# Fitting a minibinder to a phage-related protein

The binder covers a mostly helical surface of its target, a phage-related protein. This surface includes an aromatic patch, a cluster of basic side chains, and a partly hydrophobic area bordered by acidic residues. All structures and binding outcomes here are computed rather than measured, and they may be mistaken.

Target sequence: MVEQILEERGNIYGDFNRQAKISQQLKQIVLEANPNITKHPPVAEGIEMILHKIARIANGKELYIENFRDIAGYAQLIADAIEHIEGAIDANVTYKTRGGEGWLSE

Starting binder, 89 residues: SSFDFEANRFDPRDRASQLAALDFLRDAALRGEPLSALDRHLFNYLFDDIVDASRGNPPPAEFRERFLDIRDGGVIGAFQRAHVDAKLA

Here is the predicted structure of the unmutated complex.
Amino acid sequence: MVEQILEERGNIYGDFNRQAKISQQLKQIVLEANPNITKHPPVAEGIEMILHKIARIANGKELYIENFRDIAGYAQLIADAIEHIEGAIDANVTYKTRGGEGWLSE
Amino acid sequence: SSFDFEANRFDPRDRASQLAALDFLRDAALRGEPLSALDRHLFNYLFDDIVDASRGNPPPAEFRERFLDIRDGGVIGAFQRAHVDAKLA
């Protein structure tokens, strides 16, 4: 591909690439700091999805409220997954789910 | 396999380009091929942008069909599937 064509498309393709790079760098920082996260795939996936939303925020979406609502949903799903990993050990724990927050598992 | 952005002349603002990228992801799902990290980012990028542009309304049917087909193909994770379900409900 000629060098000029790549430069002309760089801003559009570059916006996607920039967001993807931020997301991957954030994931790398977190997993290098604590590689035990990968032993728990639901926790690892939930963190990855939160970092995708943070990458959107960093890439110019700082006031788009749905990014933050989505982060809250993923955080709730992670908490639910952790309780399943630990089992039903705390039978006396009362679960309160935020039905209006929208990220409950089916 | 990975979506070839240059060969497809990918423009994230162009409807035909967005649909072509989603068709690639759907085809990978139908073949049972795992998505690369970049392809996962591509799905997340397009899904969020199209849903955001819809402002709480259903996305256009042609996008929604592809999102659901990709979700059903098992190539995105459980959290992304839950996100798709919540936004398209």
């Amino acid at each position: 591909m000629v060098e000029q064509i790549l430069e002309e498309r760089g801003n559009i393709y570059g916006d996607f690439n920039r967001q993807a790079k931020i997301s991957q760098q954030l994931k790398q920082i977190v997993l290098e700091a604590n590689p035990n996260i990968t032993k728990h795939p639901p926790v690892a996936e939930g963190i990855e999805m939160i970092l995708h939303k943070i990458a959107r925020i960093a890439n110019g979406k700082e006031l788009y409220i749905e990014n933050f609502r989505d982060i809250a949903g993923y955080a709730q799903l992670i908490a639910d997954a952790i309780e399943h990993i630990e089992g039903a050990i705390d039978a006396n724990v009362t679960y309160k789910t935020r039905g209006g927050e929208g990220w409950l598992s089916e | 396999s990975s979506f070839d952005f240059e060969a497809n002349r990918f423009d994230p603002r162009d409807r035909a380009s967005q649909l072509a990228a989603l068709d690639f992801l759907r085809d990978a799902a139908l073949r049972g091929e795992p998505l690369s990290a970049l392809d996962r980012h591509l799905f997340n990028y397009l899904f969020d942008d199209i849903v955001d542009a819809s402002r709480g309304n259903p996305p256009p049917a042609e996008f929604r069909e592809r999102f659901l087909d990709i979700r059903d193909g098992g190539v995105i994770g459980a959290f992304q599937r839950a996100h798709v379900d919540a936004k398209l409900a």

At the start, binder Phe5, Phe10, Leu38 and Leu42 gather around the aromatic patch at target Tyr13 and Phe16. Aspartates on the binder's helix 2 face target Lys53, Arg56 and Lys61, while its helix 4 lies across target Glu45, Met49 and Tyr74. Each design mutates the best binder so far, called the baseline.

## 1. Asp48Gln/His83Lys

Asp48Gln/His83Lys is expected to weaken binding. In the baseline, binder Asp48 forms a salt bridge with target Lys53, and binder His83 rests against target Asp70 and Tyr74. The mutant cannot be placed reliably on the target, so its contacts are unknown. Losing either the charge or the ring could matter, and neither mutation is kept.

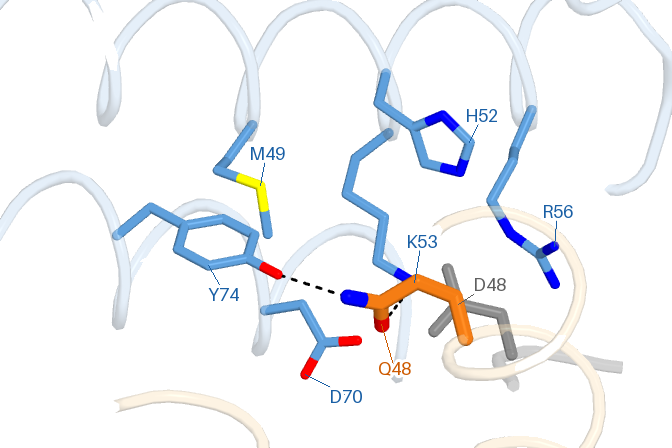
Asp48Gln, with the old side chain in gray, the new one in orange, and target residues including Lys53, Arg56 and Asp70 in blue. In every panel, a dashed line is a polar contact in that particular model; the text goes by what most predictions agree on, which may be fewer bonds.

## 2. Leu38Val/Gly77Glu

The binder bearing Leu38Val/Gly77Glu is predicted to engage the target about as tightly as the baseline does. The shorter valine loses leucine's contact with target Phe16. Glutamate at loop position 77 meets target Glu45 more fully than glycine does, but brings like charges together. These effects may be small or may offset each other, and the baseline stands.

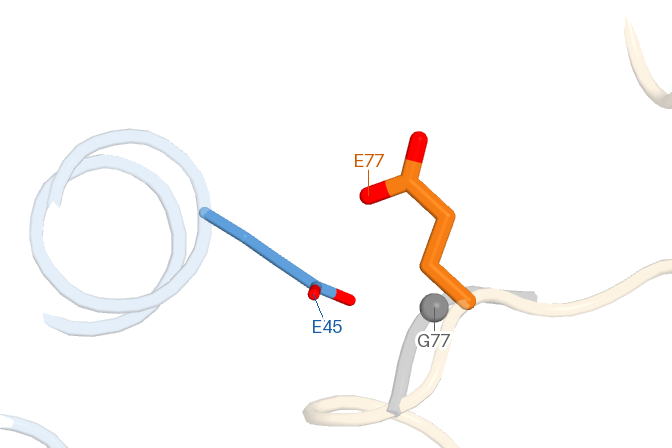
Gly77Glu beside target Glu45.

## 3. Asp52Glu

If Asp52Glu is introduced, the computed verdict for binding is improvement. On helix 2, aspartate pairs with target Arg56 and hydrogen-bonds to target Tyr64. Glutamate gives up that hydrogen bond but stays against the ring, keeps the arginine pairing and adds a salt bridge to target Lys61. Its extra methylene probably supplies the reach. This design becomes the baseline.

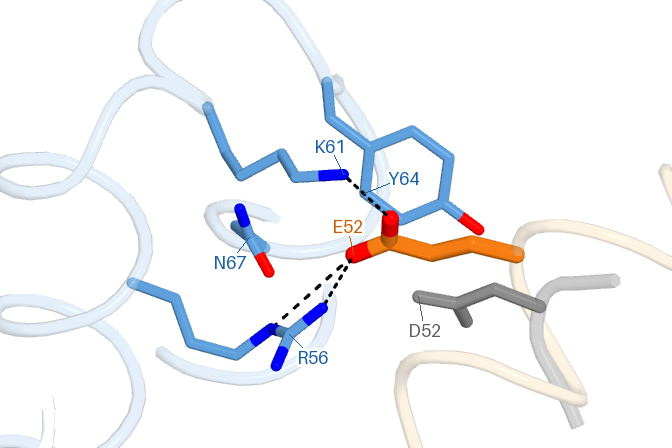
Asp52Glu among target Arg56, Lys61, Tyr64 and Asn67.

## 4. Phe79Gln

Our model estimates that Phe79Gln leaves binding about the same. On helix 4, glutamine loses the ring's contacts with target Pro42, Ile78 and Trp103, yet still touches target Glu45, Gly46, Tyr74 and Leu77. The backbone hydrogen bond to target Glu45 also survives, which may explain why the ring seems dispensable. The mutation is not carried forward.

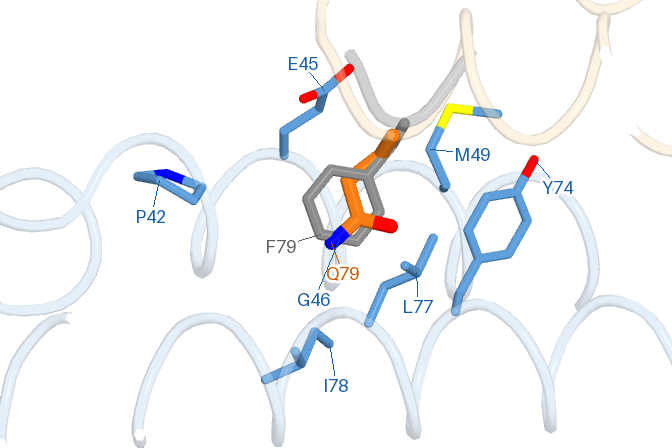
Phe79Gln with target Pro42, Glu45, Tyr74, Leu77 and their neighbors.

## 5. Phe5Trp/His83Phe

Phe5Trp/His83Phe is expected to reduce affinity. Tryptophan at loop position 5 touches target Tyr13 and Phe16 as before, although binder Phe10 loses contact with that tyrosine. Phenylalanine at position 83 lies against target Lys53, Asp70 and Tyr74, but cannot make histidine's hydrogen bond to the last of these. Either loss could be responsible, and both mutations are dropped.

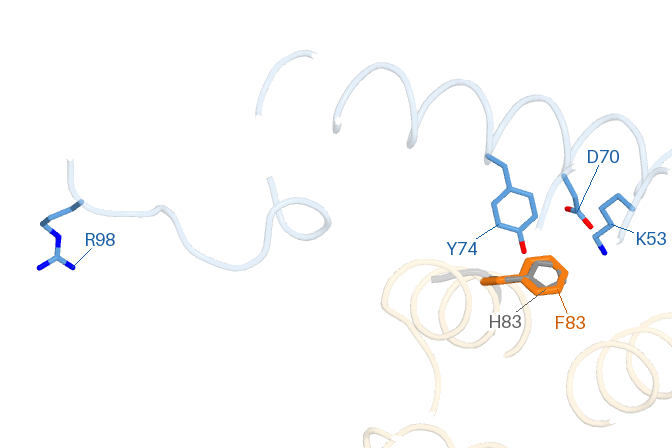
His83Phe near target Lys53, Asp70, Tyr74 and Arg98.

## 6. Glu52Asn/Gln80Arg

With Glu52Asn/Gln80Arg, the modelled binder holds the target less tightly than the baseline does. Neutral asparagine hydrogen-bonds to target Tyr64 but forfeits the salt bridges to target Arg56 and Lys61. The arginine on helix 4 forms new ones with target Glu45 and Glu48. Salt bridges gained at one site apparently need not repay those lost at another, and the baseline is unchanged.

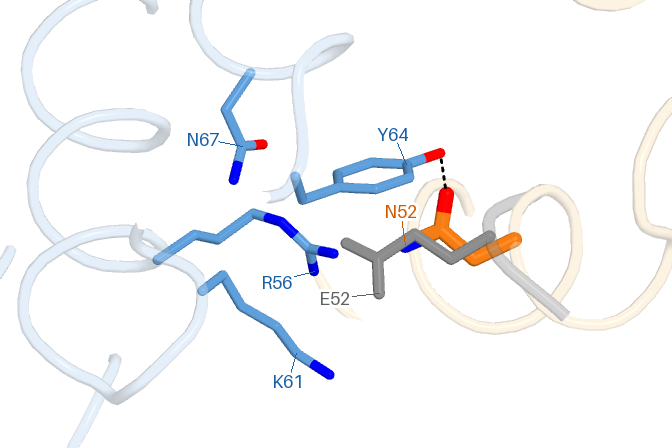
Glu52Asn facing target Arg56, Lys61, Tyr64 and Asn67.

## 7. His41Thr/Glu52Ser

For His41Thr/Glu52Ser, the predicted verdict is impaired binding. Threonine on helix 2 still touches target Phe16 and Ala20, but lacks histidine's contact with target Gln19 and its hydrogen bond to the backbone of target Ala20. Serine retains only the contact with target Tyr64. Both sites lose polar interactions, so either may contribute, and neither mutation is kept.

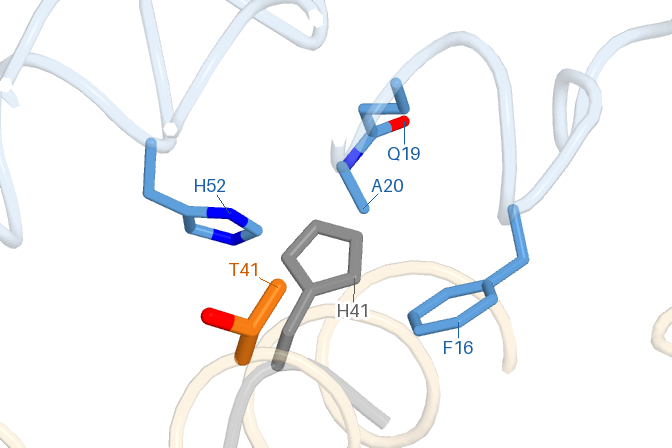
His41Thr beside target Phe16, Gln19, Ala20 and His52.

## 8. Tyr45Phe/Gln80Ala

Our model estimates that Tyr45Phe/Gln80Ala boosts binding greatly. Removing the hydroxyl at position 45 on helix 2 costs a hydrogen bond to target Asp15, while the ring stays against target Phe16 and Gln19. Binder Ala80 keeps the contact with target Met49, and its backbone gains a hydrogen bond to target Glu45.

Burying polar groups means stripping water from them, so less polar side chains may be cheaper to bury here. Alanine may also help helix 4 settle into place. The gain cannot be assigned to either mutation alone, and both enter the baseline.

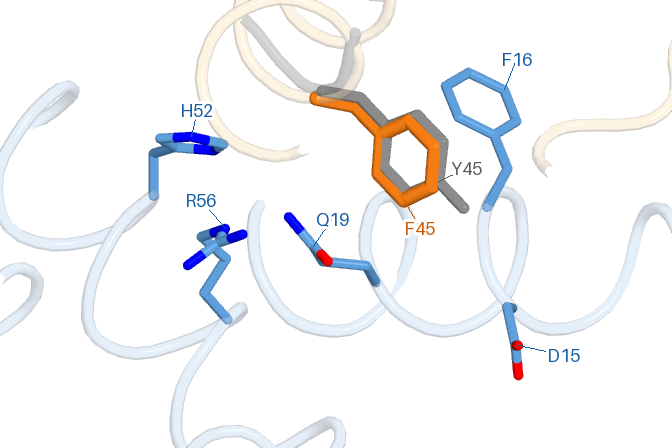
Tyr45Phe with target Asp15, Phe16, Gln19, His52 and Arg56.

## 9. Glu52Asp

Glu52Asp is expected to weaken binding. Going back to aspartate restores the hydrogen bond to target Tyr64 and preserves the salt bridge to target Arg56, but loses target Lys61. This mirrors design 3 and supports the inference that length matters even when charge is unchanged. Glutamate stays.

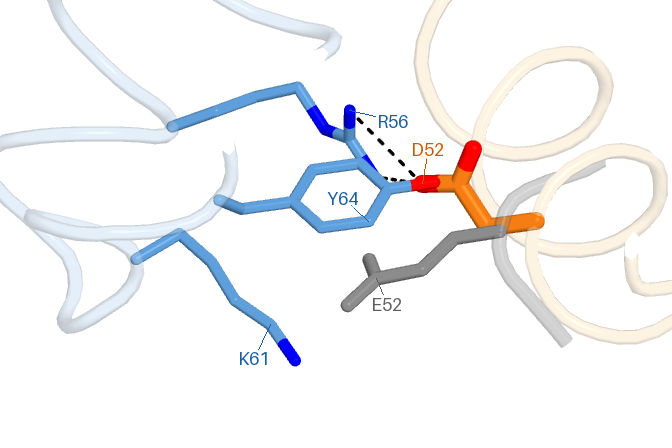
Glu52Asp beside target Arg56, Lys61 and Tyr64.

## 10. Phe5Glu/Ala78Tyr

The binder bearing Phe5Glu/Ala78Tyr is predicted to engage the target less tightly than the baseline does. Glutamate loses the ring's contact with target Phe16, and binder Phe10 comes away from that residue too. The tyrosine on helix 4 keeps the backbone hydrogen bond to target Glu45 and reaches target Leu77. Lost aromatic packing is a plausible cause, but the whole binder also shifts, which blurs the interpretation. The design is set aside.

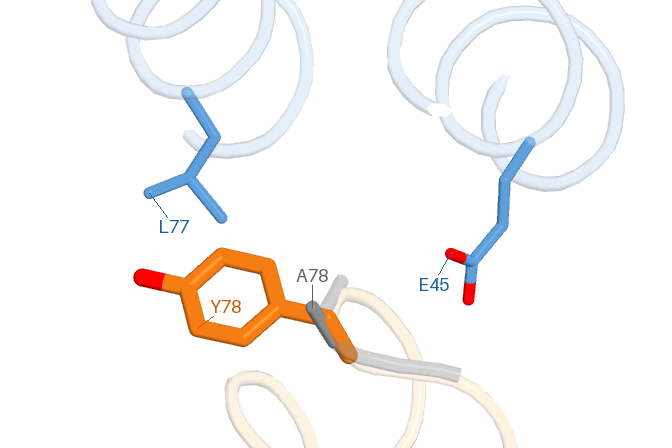
Ala78Tyr next to target Glu45 and Leu77.

## 11. Leu38Phe/Val51Phe

If Leu38Phe/Val51Phe is introduced, computed binding suffers. The ring at position 38 loses leucine's packing against target Phe16 and only grazes target Ala20. Position 51 merely brushes target Tyr64, before and after. The added bulk on helix 2 seems to find no useful fit, so the baseline stands.

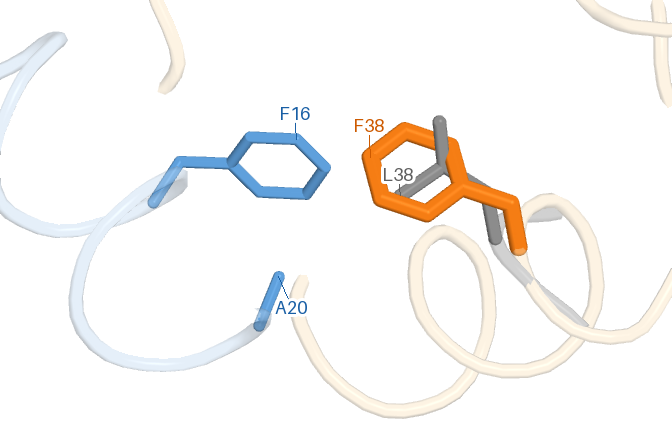
Leu38Phe near target Phe16 and Ala20.

## 12. Phe10Trp/Asp48Trp

Our model estimates that Phe10Trp/Asp48Trp diminishes binding sharply. Loop position 10 goes from packing against target Tyr13 and Phe16 to only glancing contact with the target. At position 48, tryptophan gains a hydrogen bond to target Tyr74 but sacrifices aspartate's hydrogen bond to target His52 and salt bridge to target Lys53. Binder Asn44 and Ala80 lose contacts as well, suggesting that the bulky rings disturb the wider fit. Neither is kept.

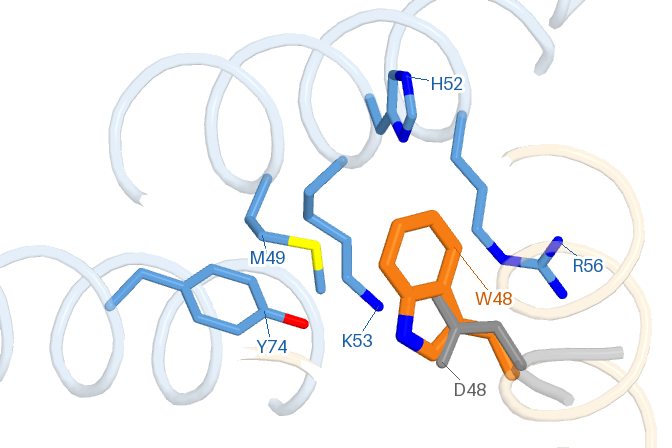
Asp48Trp among target Met49, His52, Lys53, Arg56 and Tyr74.

## 13. Glu52Leu/Ala80Phe

Glu52Leu/Ala80Phe is expected to weaken binding greatly. Leucine still lies against target Tyr64 but has no charge to pair with target Arg56 and Lys61. Phenylalanine keeps alanine's contacts with target Glu45 and Met49 without finding new partners. The lost salt bridges probably contribute, although a cost from the larger residue at position 80 cannot be excluded. Both mutations are dropped.

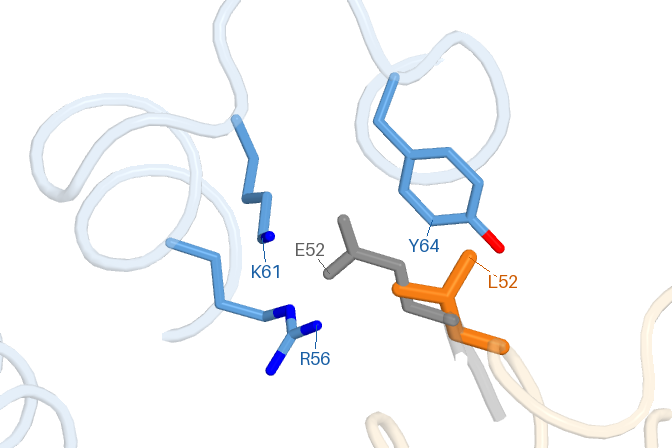
Glu52Leu facing target Arg56, Lys61 and Tyr64.

## 14. Glu52Ile

With Glu52Ile, the modelled binder grips the target less tightly than the baseline does. Isoleucine keeps the contact with target Tyr64 and loses those with target Arg56 and Lys61. Elsewhere, binder Asp48 picks up a salt bridge to that arginine, while binder Ala80 loses its backbone hydrogen bond. This single mutation suggests that hydrophobic packing cannot replace charge pairing here, and glutamate remains.

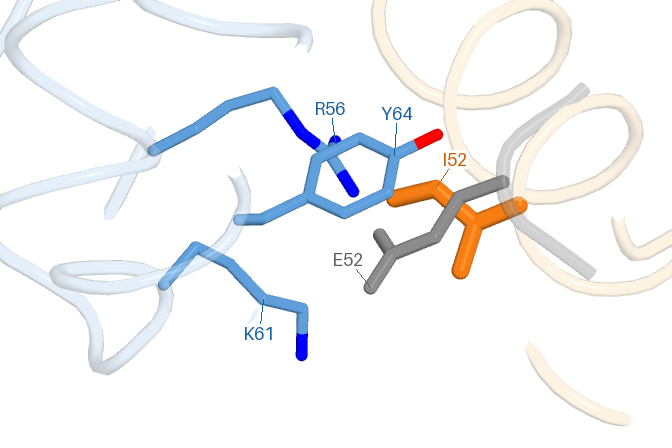
Glu52Ile with target Arg56, Lys61 and Tyr64.

## 15. His41Glu/Phe79Val

For His41Glu/Phe79Val, the predicted verdict is improved binding. Glutamate trades histidine's hydrogen bond to the backbone of target Ala20 for hydrogen bonds to target Ser23 and Gln24 and a salt bridge to target Lys27. A carboxylate suits this group of hydrogen-bond donors.

Valine keeps the backbone hydrogen bond to target Glu45 and exchanges contacts with target Pro42, Leu77 and Ile78 for target Met49 and Tyr74. The new polar network is an attractive explanation, but neither mutation is tested alone. Both join the baseline.

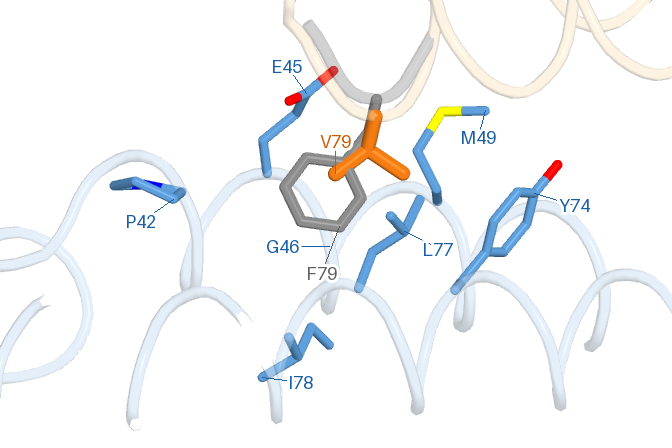
Phe79Val with target Glu45, Gly46, Met49, Tyr74 and their neighbors.

## 16. Ala20Arg

Our model estimates that Ala20Arg makes essentially no difference to binding. Neither side chain at this position on the binder's helix 1 has a lasting contact with the target, which probably explains the indifference. The baseline keeps alanine.

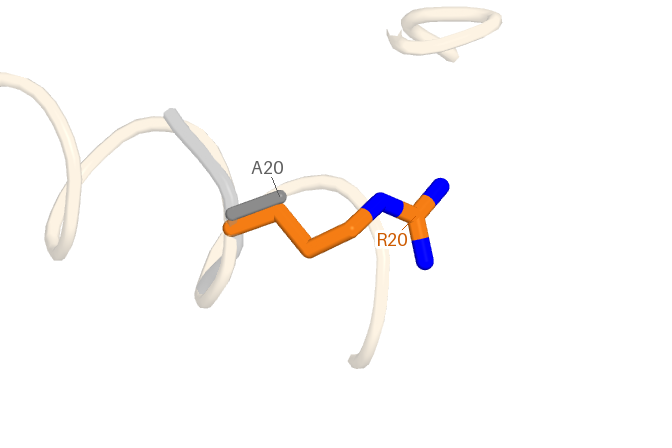
Ala20Arg on the binder, with no target residue near enough to be drawn.

## 17. Phe45Leu/Ala80Ser

Phe45Leu/Ala80Ser is expected to lower affinity. Leucine still touches target Phe16 and Gln19 but loses the ring's contact with target Asp15. Serine retains alanine's contacts with target Glu45 and Met49. Such modest differences do not fully explain the result, though reduced packing or a partly buried hydroxyl could contribute. Neither mutation is kept.

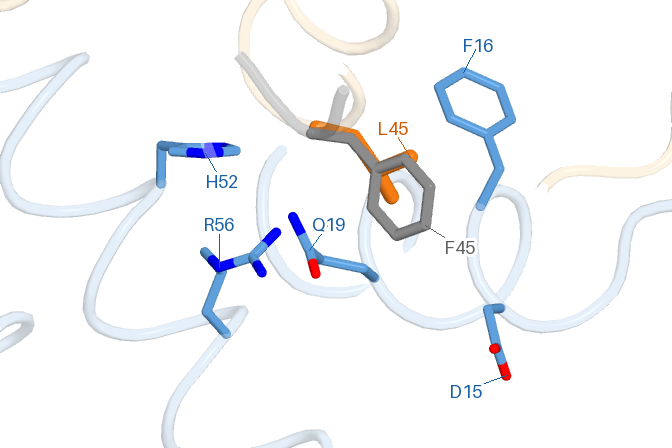
Phe45Leu near target Asp15, Phe16, Gln19, His52 and Arg56.

## The final binder and what the target favors

The best binder overall is design 15, which carries His41Glu/Tyr45Phe/Asp52Glu/Phe79Val/Gln80Ala relative to the start. It is predicted to bind far better than the starting binder, and its interface is modelled with confidence.

Final sequence: SSFDFEANRFDPRDRASQLAALDFLRDAALRGEPLSALDRELFNFLFDDIVEASRGNPPPAEFRERFLDIRDGGVIGAVARAHVDAKLA

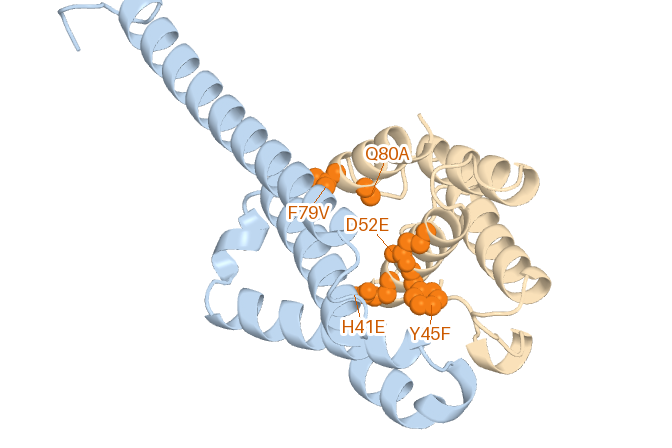
The whole final complex, with the target in pale blue, the binder in pale orange and the side chains that differ from the start as orange spheres.

The predictions favor acidic side chains on helix 2 opposite the target's basic residues. The clearest case is binder Glu52, which reaches target Arg56 and Lys61 and outperforms aspartate and isoleucine in direct comparisons. Binder Asp48 pairs with target Lys53, and binder Glu41 with target Lys27, although the support for these comes from combined mutations.

Around target Tyr13 and Phe16, the favored designs keep a hydrophobic cover of binder Phe5, Phe10, Leu38, Leu42 and Phe45. Helix 4 holds target Glu45 through the backbone of binder positions 77 to 80. Position 79 accepts varied side chains, while the best designs have a small alanine at 80 and a hydrogen-bonding histidine at 83.

The predictions argue against shortening or neutralizing binder Glu52. More tentatively, because the mutations come in pairs, they also disfavor removing the charge of binder Asp48, putting a charge at position 5, or enlarging the side chains that already fit the target's aromatic patch.